Biochemist: The target is the replication/maintenance protein RepL from Enterobacterales: VIEKLQKSGEKIKSTVIIEKDQPKVDIKNQFVIAFTENLDYLAKTLTKTEFRIVFYILDKMEFGNLVSFKQSSISNALGINKSNVSNSFKKLKEKCILVDDEDGNTFFNSNLVIKGLPKKLVKEKRQNLDKAKVKNKDIKNINFV

The starting minibinder is: NKKIFFIYLPGSYIKIEVSKNSFTVYYYYDDKKISEEELKKDVKVAERLAKRLHEAFGDDLED

In silico complex, binder last:
């Protein structure tokens, strides 16, 4: 069954389609699992530049949420100068969207999004999701197995 | 030309298609896991996210 919702009169045309019992889409490769309450935080708090960087990170980060690539890779891929990428990383860490562990590794906060199924991740990557899990007044703790 | 984003949720998933001058949100759900109240909340969040994704990526696209 398909429910279709359209909004008219807006400057940008938007369409919302709601379907029950849709067959699973077989998405190869990279996927992320998000948590609605904390996903809304991303939608409300990020600048345009931060949004571009965040979605690059979600696409390219390792399973287990490890951000292992250089900031220069982001700069080259998105056409954003290096100083703006660096400043954006600082802001993303202030917002707890990116988090560092004791060793200086950077992770995407696993209360927002996880890359990989917790039950199928190898031990080290599963442990990385725990290292990446941070809560605050704006980001609620999500229980995943 | 379009840019497509897939986001899984517990019990549902979101597909967002962004074009230069429009976006489409597809929300797919398991009605055994998602209540009507959750559905309304999820769709509102998905639409807000899609609007932000269009703002962030729409200018990169061609009609």
């Amino acid at each position: 069954v398909i429910e279709k919702l359209q909004k008219s009169g807006e400057k940008i045309k938007s369409t919302v389609i709601i379907e029950k019992d849709q067959p699973k889409v077989d998405i190869k490769n990279q996927f992320v699992i998000a948590f609605t309450e904390n996903l809304d935080y991303l939608a409300k708090t990020l600048t345009k530049t931060e949004f571009r960087i965040v979605f690059y990170i979600l696409d390219k980060m390792e399973f287990g949420n490890l951000v292992s690539f250089k900031q220069s890779s982001i700069s080259n891929a998105l056409g954003i100068n290096k100083s703006n990428v660096s400043n954006s990383f600082k802001k993303l860490k202030e917002k707890c969207i990116l988090v560092d562990d004791e060793d200086g590794n950077t992770f995407f906060n696993s209360n927002l999004v996880i890359k990989g199924l917790p039950k199928k991740l190898v031990k080290e990557k599963r442990q990385n999701l725990d290292k990446a899990k941070v809560k605050n007044k704006d980001i609620k703790n999500i229980n995943f197995v | 030309n379009k840019k497509i984003f897939f986001i899984y949720l517990p019990g549902s998933y979101i597909k967002i298609e962004v074009s230069k001058n429009s976006f489409t949100v597809y929300y797919y759900y398991d009605d055994k896991k998602i209540s009507e109240e959750e559905l309304k909340k999820d769709v509102k969040v998905a639409e807000r996210l899609a609007k932000r994704l269009h703002e962030a990526f729409g200018d990169d696209l061609e009609d």

All structures and outcomes here are computed predictions, not measurements.

In the first round, what do the binder changes Leu9Glu, Ile14Met and Tyr26His do?

Structural biologist: Leu9 touches target Ala34, Tyr26 rests on target Ile17, and Ile14 has no steady target contact. The variant underperforms in silico, so the starting design remains our template. Glu9 hydrogen-bonds to target Thr36 and His26 keeps the Ile17 contact, but binder Asp42 loses its bond to Thr36 and binder Tyr27 leaves target Ile18. Glu9 may merely displace an existing partner, though no single change can be blamed.

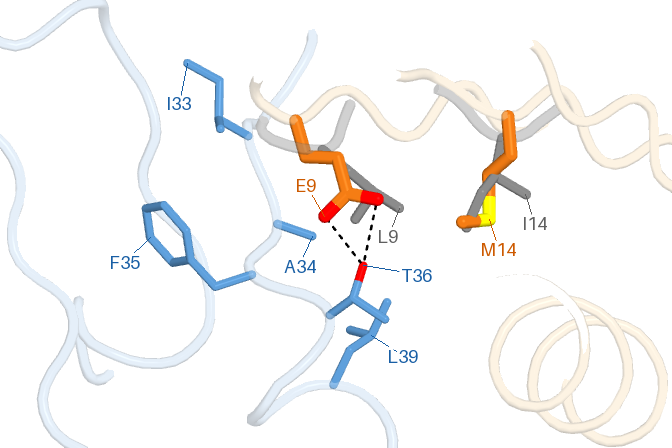
Leu9Glu and Ile14Met near target Ala34, Thr36 and Leu39, with old side chains gray, new ones orange and target residues blue. These views use one predicted model apiece and draw its polar contacts as dashes; the text counts only contacts that most of the models share.

Biochemist: What about Leu49Ala, in the binder's helix?

Structural biologist: Leu49 lies against target Leu39, Ala43, Phe51 and Phe55. The change is predicted to weaken binding greatly. The binder cannot be placed reliably, so its new contacts are unknown; in this template, it may depend on that hydrophobic packing.

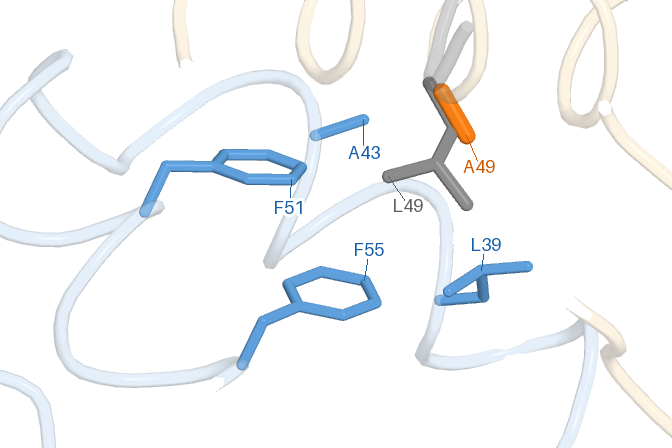
Leu49Ala with target Leu39, Ala43, Phe51 and Phe55.

Biochemist: And Phe23Tyr, in the third strand?

Structural biologist: Phe23 touches target Ile12 and Ser14, while its backbone pairs with target Lys13 and Thr15. Tyrosine is predicted to be harmless, and the template stays. The same contacts persist, suggesting the hydroxyl adds little.

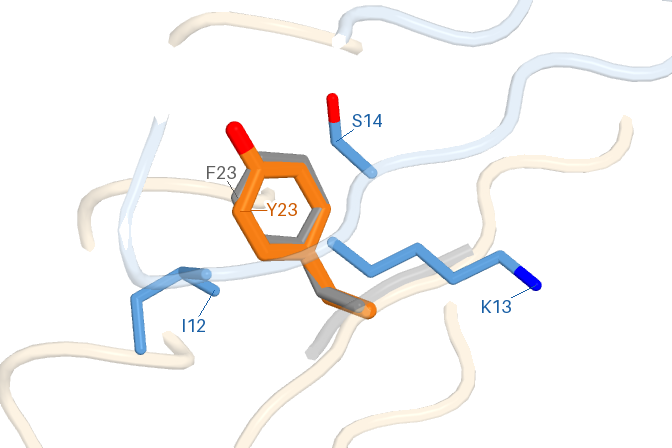
Phe23Tyr beside target Ile12, Lys13 and Ser14.

Biochemist: How does Ile14Leu fare?

Structural biologist: Ile14, in the second strand, has no lasting contact with the target. The variant ranks higher and becomes the template. Leucine has no such contact either, so the interface does not explain the gain.

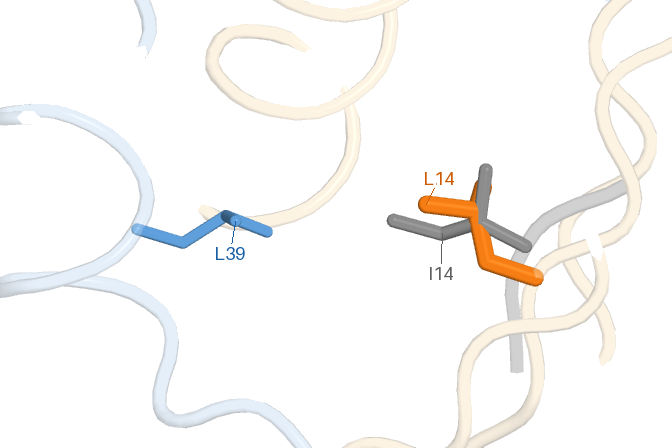
Ile14Leu with target Leu39.

Biochemist: What happens with Glu47Leu?

Structural biologist: Glu47, in the helix, leans on target Val16. The ranking hardly moves, and glutamate stays. Leucine also reaches Val16, so the charge appears dispensable here.

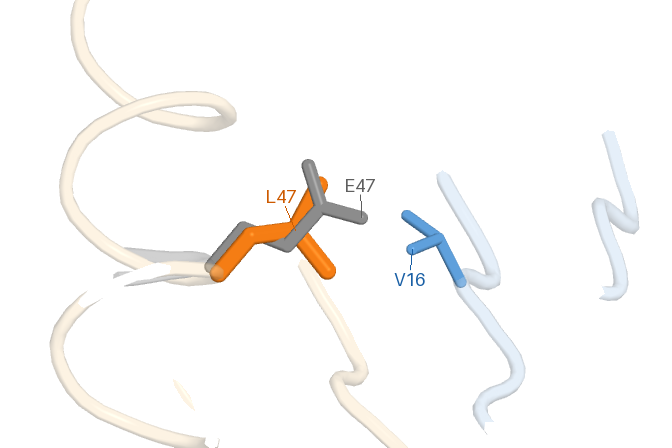
Glu47Leu beside target Val16.

Biochemist: And Tyr8Met, in the first strand?

Structural biologist: Tyr8 contacts target Ile27 and Ile33, with backbone hydrogen bonds to target Val32 and Ala34. Methionine is predicted to improve binding and is carried forward. It keeps those bonds and Ile33, exchanging Ile27 for target Phe31. A flexible nonpolar chain may fit this hydrophobic surface better.

Elsewhere, binder Lys3 gains a salt bridge to target Asp59, and binder Phe6 and Ile7 reach target Asn29 and Leu39, respectively. Binder Leu9 leaves Ala34, and binder Asp59 loses its bridge to target Lys48.

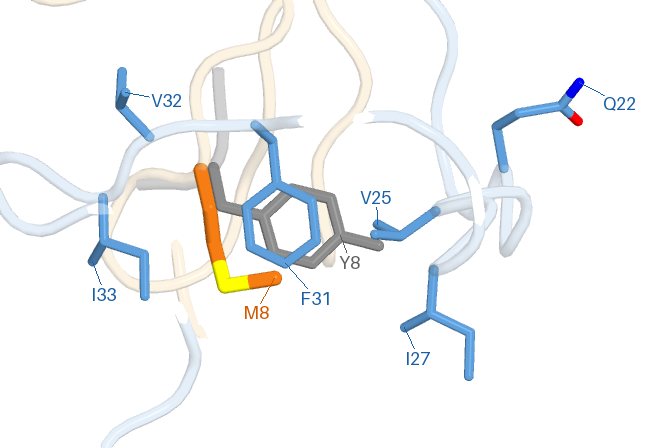
Tyr8Met among target Ile27, Phe31, Val32 and Ile33.

Biochemist: What does Tyr27Asn do?

Structural biologist: Tyr27, in the third strand, pairs through its backbone with target Ile17 and Glu19. This change is predicted to impair binding. The pairing survives and binder Leu9 regains target Ala34, but binder Lys3 loses its bridge and binder Asp42 its packing against target Thr36. Asparagine favors strands less than tyrosine does, which may unsettle the sheet.

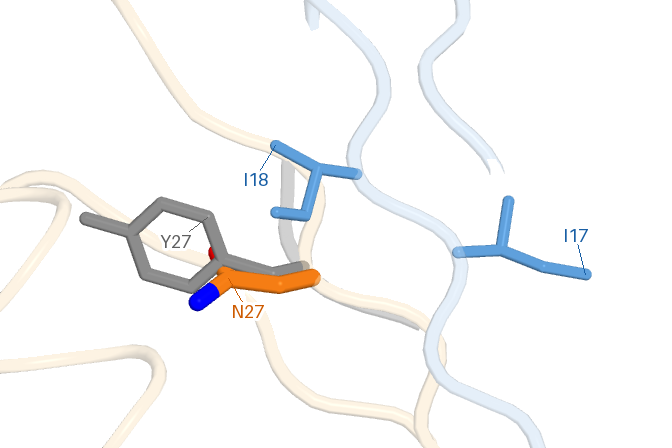
Tyr27Asn near target Ile17 and Ile18.

Biochemist: What about Phe23Tyr, Tyr26Phe and Leu49Ala together?

Structural biologist: Phe23 meets target Ile12 and Ser14, Tyr26 target Ile17, and Leu49 target Leu39, Phe51 and Phe55. The combination outperforms the template in silico and replaces it. Both rings keep their contacts, while Ala49 retains only Leu39. Binder Arg52 gains a hydrogen bond to the backbone of target Thr47, and binder Ala56 leaves Phe51.

Leu49Ala alone ranks far lower in the starting design, so its effect seems to depend on the surrounding sequence. This round cannot credit any one change.

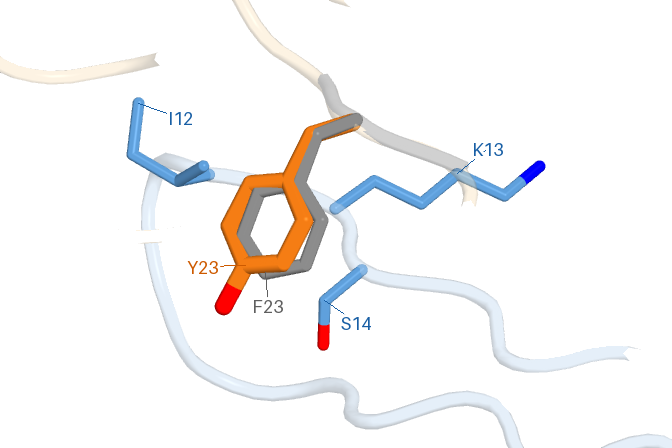
Phe23Tyr with target Ile12, Lys13 and Ser14.

Biochemist: How about Leu53Met?

Structural biologist: Leu53 extends from the helix onto target Phe51 and Phe55. The variant ranks far lower. Methionine still reaches both rings, but binder Ile7, Pro10 and Lys41 lose packing against target Leu39, Phe35 and Glu37, respectively. Leucine's branched shape may help seat the whole binder.

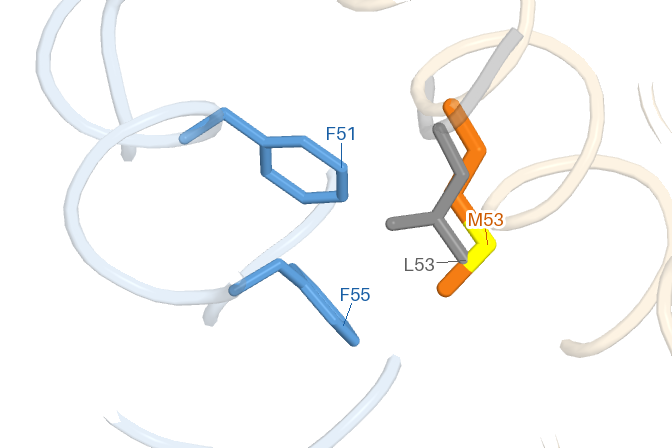
Leu53Met against target Phe51 and Phe55.

Biochemist: And Tyr28His, Tyr29Glu and Asp30Asn, where the third strand ends?

Structural biologist: Tyr28 touches target Glu19 and Gln22. Tyr29 covers target Ile18, Glu19 and Lys20, with backbone bonds to target Glu19 and Asp21. Asp30 has no steady partner. Together, the changes are predicted to be harmful.

His28 adds hydrogen bonds to target Glu19 and the Pro23 backbone, and Asn30 grazes target Gln22 and Lys24. But Glu29 keeps only the Glu19 backbone bond and puts negative charge near Asp21, while binder Asp31 loses its bridge to target Lys20. Lost packing and repulsion may outweigh the new bonds.

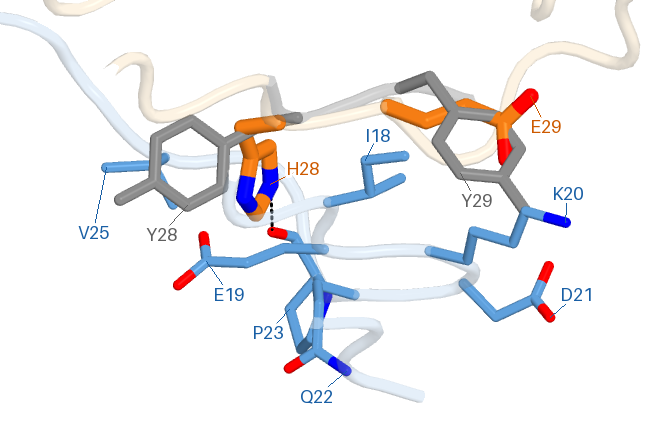
Tyr28His and Tyr29Glu along target Ile18 through Pro23.

Biochemist: What comes of Phe57Trp?

Structural biologist: Phe57, late in the helix, sits against target Arg52 and Phe55. Tryptophan underperforms in silico. It contacts target Tyr56 and Leu78 instead, suggesting the larger ring does not fit the original site. Binder Lys3 also ends up near the like-charged target Lys60.

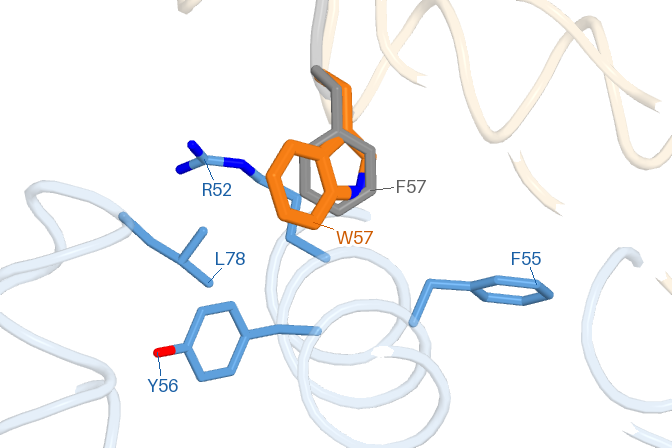
Phe57Trp with target Arg52, Phe55, Tyr56 and Leu78.

Biochemist: And Leu53Gly?

Structural biologist: This replaces the leucine lying on target Phe51 and Phe55, and is predicted to impair binding severely. Glycine only brushes Phe51. Binder Ala56 regains that ring, but binder Lys41 loses packing against target Thr36 and Glu37, and binder Arg52 its bond to target Thr47. Taken with methionine, this suggests both bulk and shape matter; glycine may also loosen the helix.

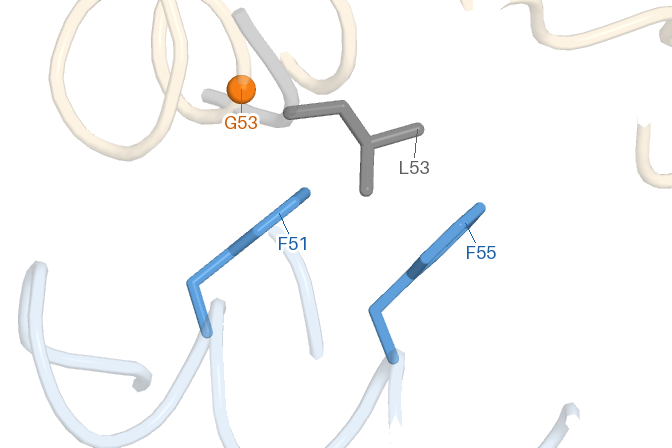
Leu53Gly facing target Phe51 and Phe55.

Biochemist: What about the binder's Lys20Arg?

Structural biologist: This loop lysine only skims target Ile12. The change is predicted to be neutral and is not kept. Arginine is equally peripheral, which probably explains the result, although binder Phe6 gains contact with target Gln30.

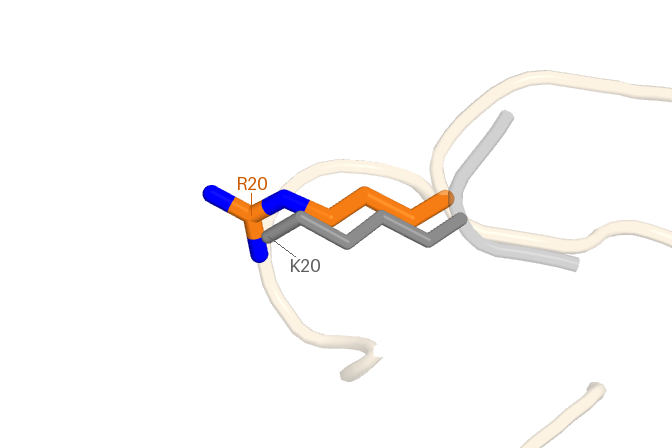
Lys20Arg, with no target residue close enough to draw.

Biochemist: How does Lys41Asn compare?

Structural biologist: Lys41, in the helix, touches target Thr36 and forms a salt bridge with target Glu37. The variant ranks about level, so lysine stays. Asparagine loses the bridge and scarcely reaches Thr36, suggesting this charge pair contributes little.

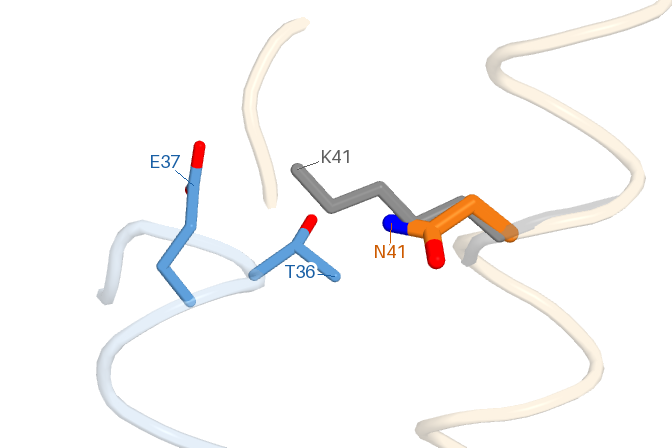
Lys41Asn near target Thr36 and Glu37.

Biochemist: And Tyr23His?

Structural biologist: Tyr23 rests on target Ile12 and Ser14. Histidine is predicted to be harmless but is not adopted. It loses Ile12 while keeping Ser14 and the backbone pairing, which may matter more. Binder Phe6 and Met8 pick up target Gln30 and Val25, respectively.

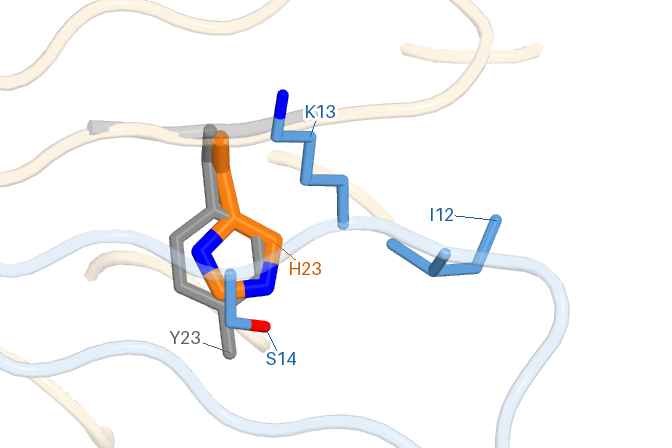
Tyr23His beside target Ile12, Lys13 and Ser14.

Biochemist: What do Pro10Ala, Tyr23Thr and Tyr28Leu do together?

Structural biologist: Pro10, in a loop, touches target Phe35; Tyr23 meets target Ile12 and Ser14, and Tyr28 target Glu19 and Gln22. Predicted binding is about unchanged, and the template stands. Ala10 grazes target Ala34, Thr23 keeps the backbone pairing and hydrogen-bonds to Ser14, and Leu28 shifts to target Pro23. These positions seem tolerant, though opposing effects could cancel.

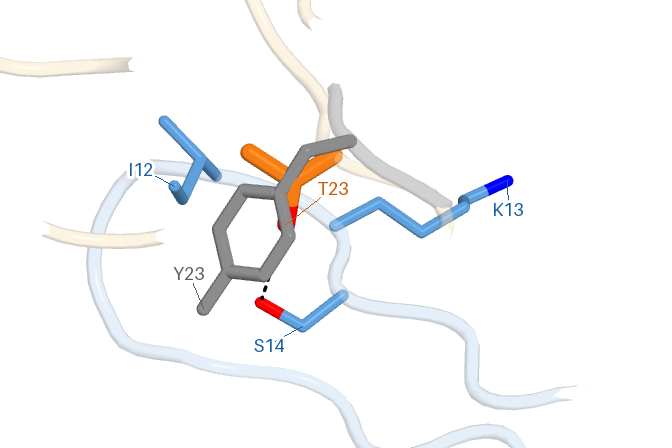
Tyr23Thr beside target Ile12, Lys13 and Ser14.

Biochemist: Which design ranks highest overall?

Structural biologist: The template from round eight: NKKIFFIMLPGSYLKIEVSKNSYTVFYYYDDKKISEEELKKDVKVAERAAKRLHEAFGDDLED

With Tyr8Met, Ile14Leu, Phe23Tyr, Tyr26Phe and Leu49Ala, it far outperforms the start in silico, and its interface is confidently predicted.

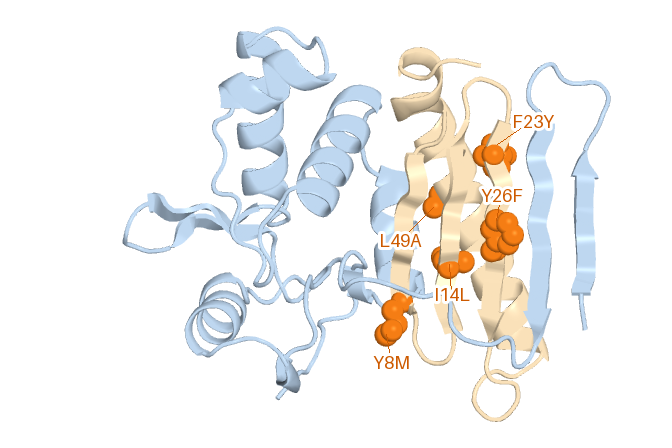
The final complex, with the target pale blue, the binder pale orange and the changed side chains as orange spheres.

Biochemist: So what does this target want from a binder?

Structural biologist: The predictions favor backbone pairing with target Lys13 through Asp21, and with target Val32 and Ala34. On the binder's strands, they favor flexible, nonpolar Met8, leucine at 14, and tyrosine at 27 and probably 29, while position 23 accepts varied side chains.

In the binder's helix, they favor Leu53 against target Phe51 and Phe55, and Phe57 against target Arg52 and Phe55. Binder Arg52 bonds to the target's backbone nearby, though no round tests it. They argue against methionine or glycine at binder position 53, tryptophan at 57, asparagine at 27 and, less certainly, an acid near target Asp21. Alanine at binder position 49 is supported only alongside the other retained changes.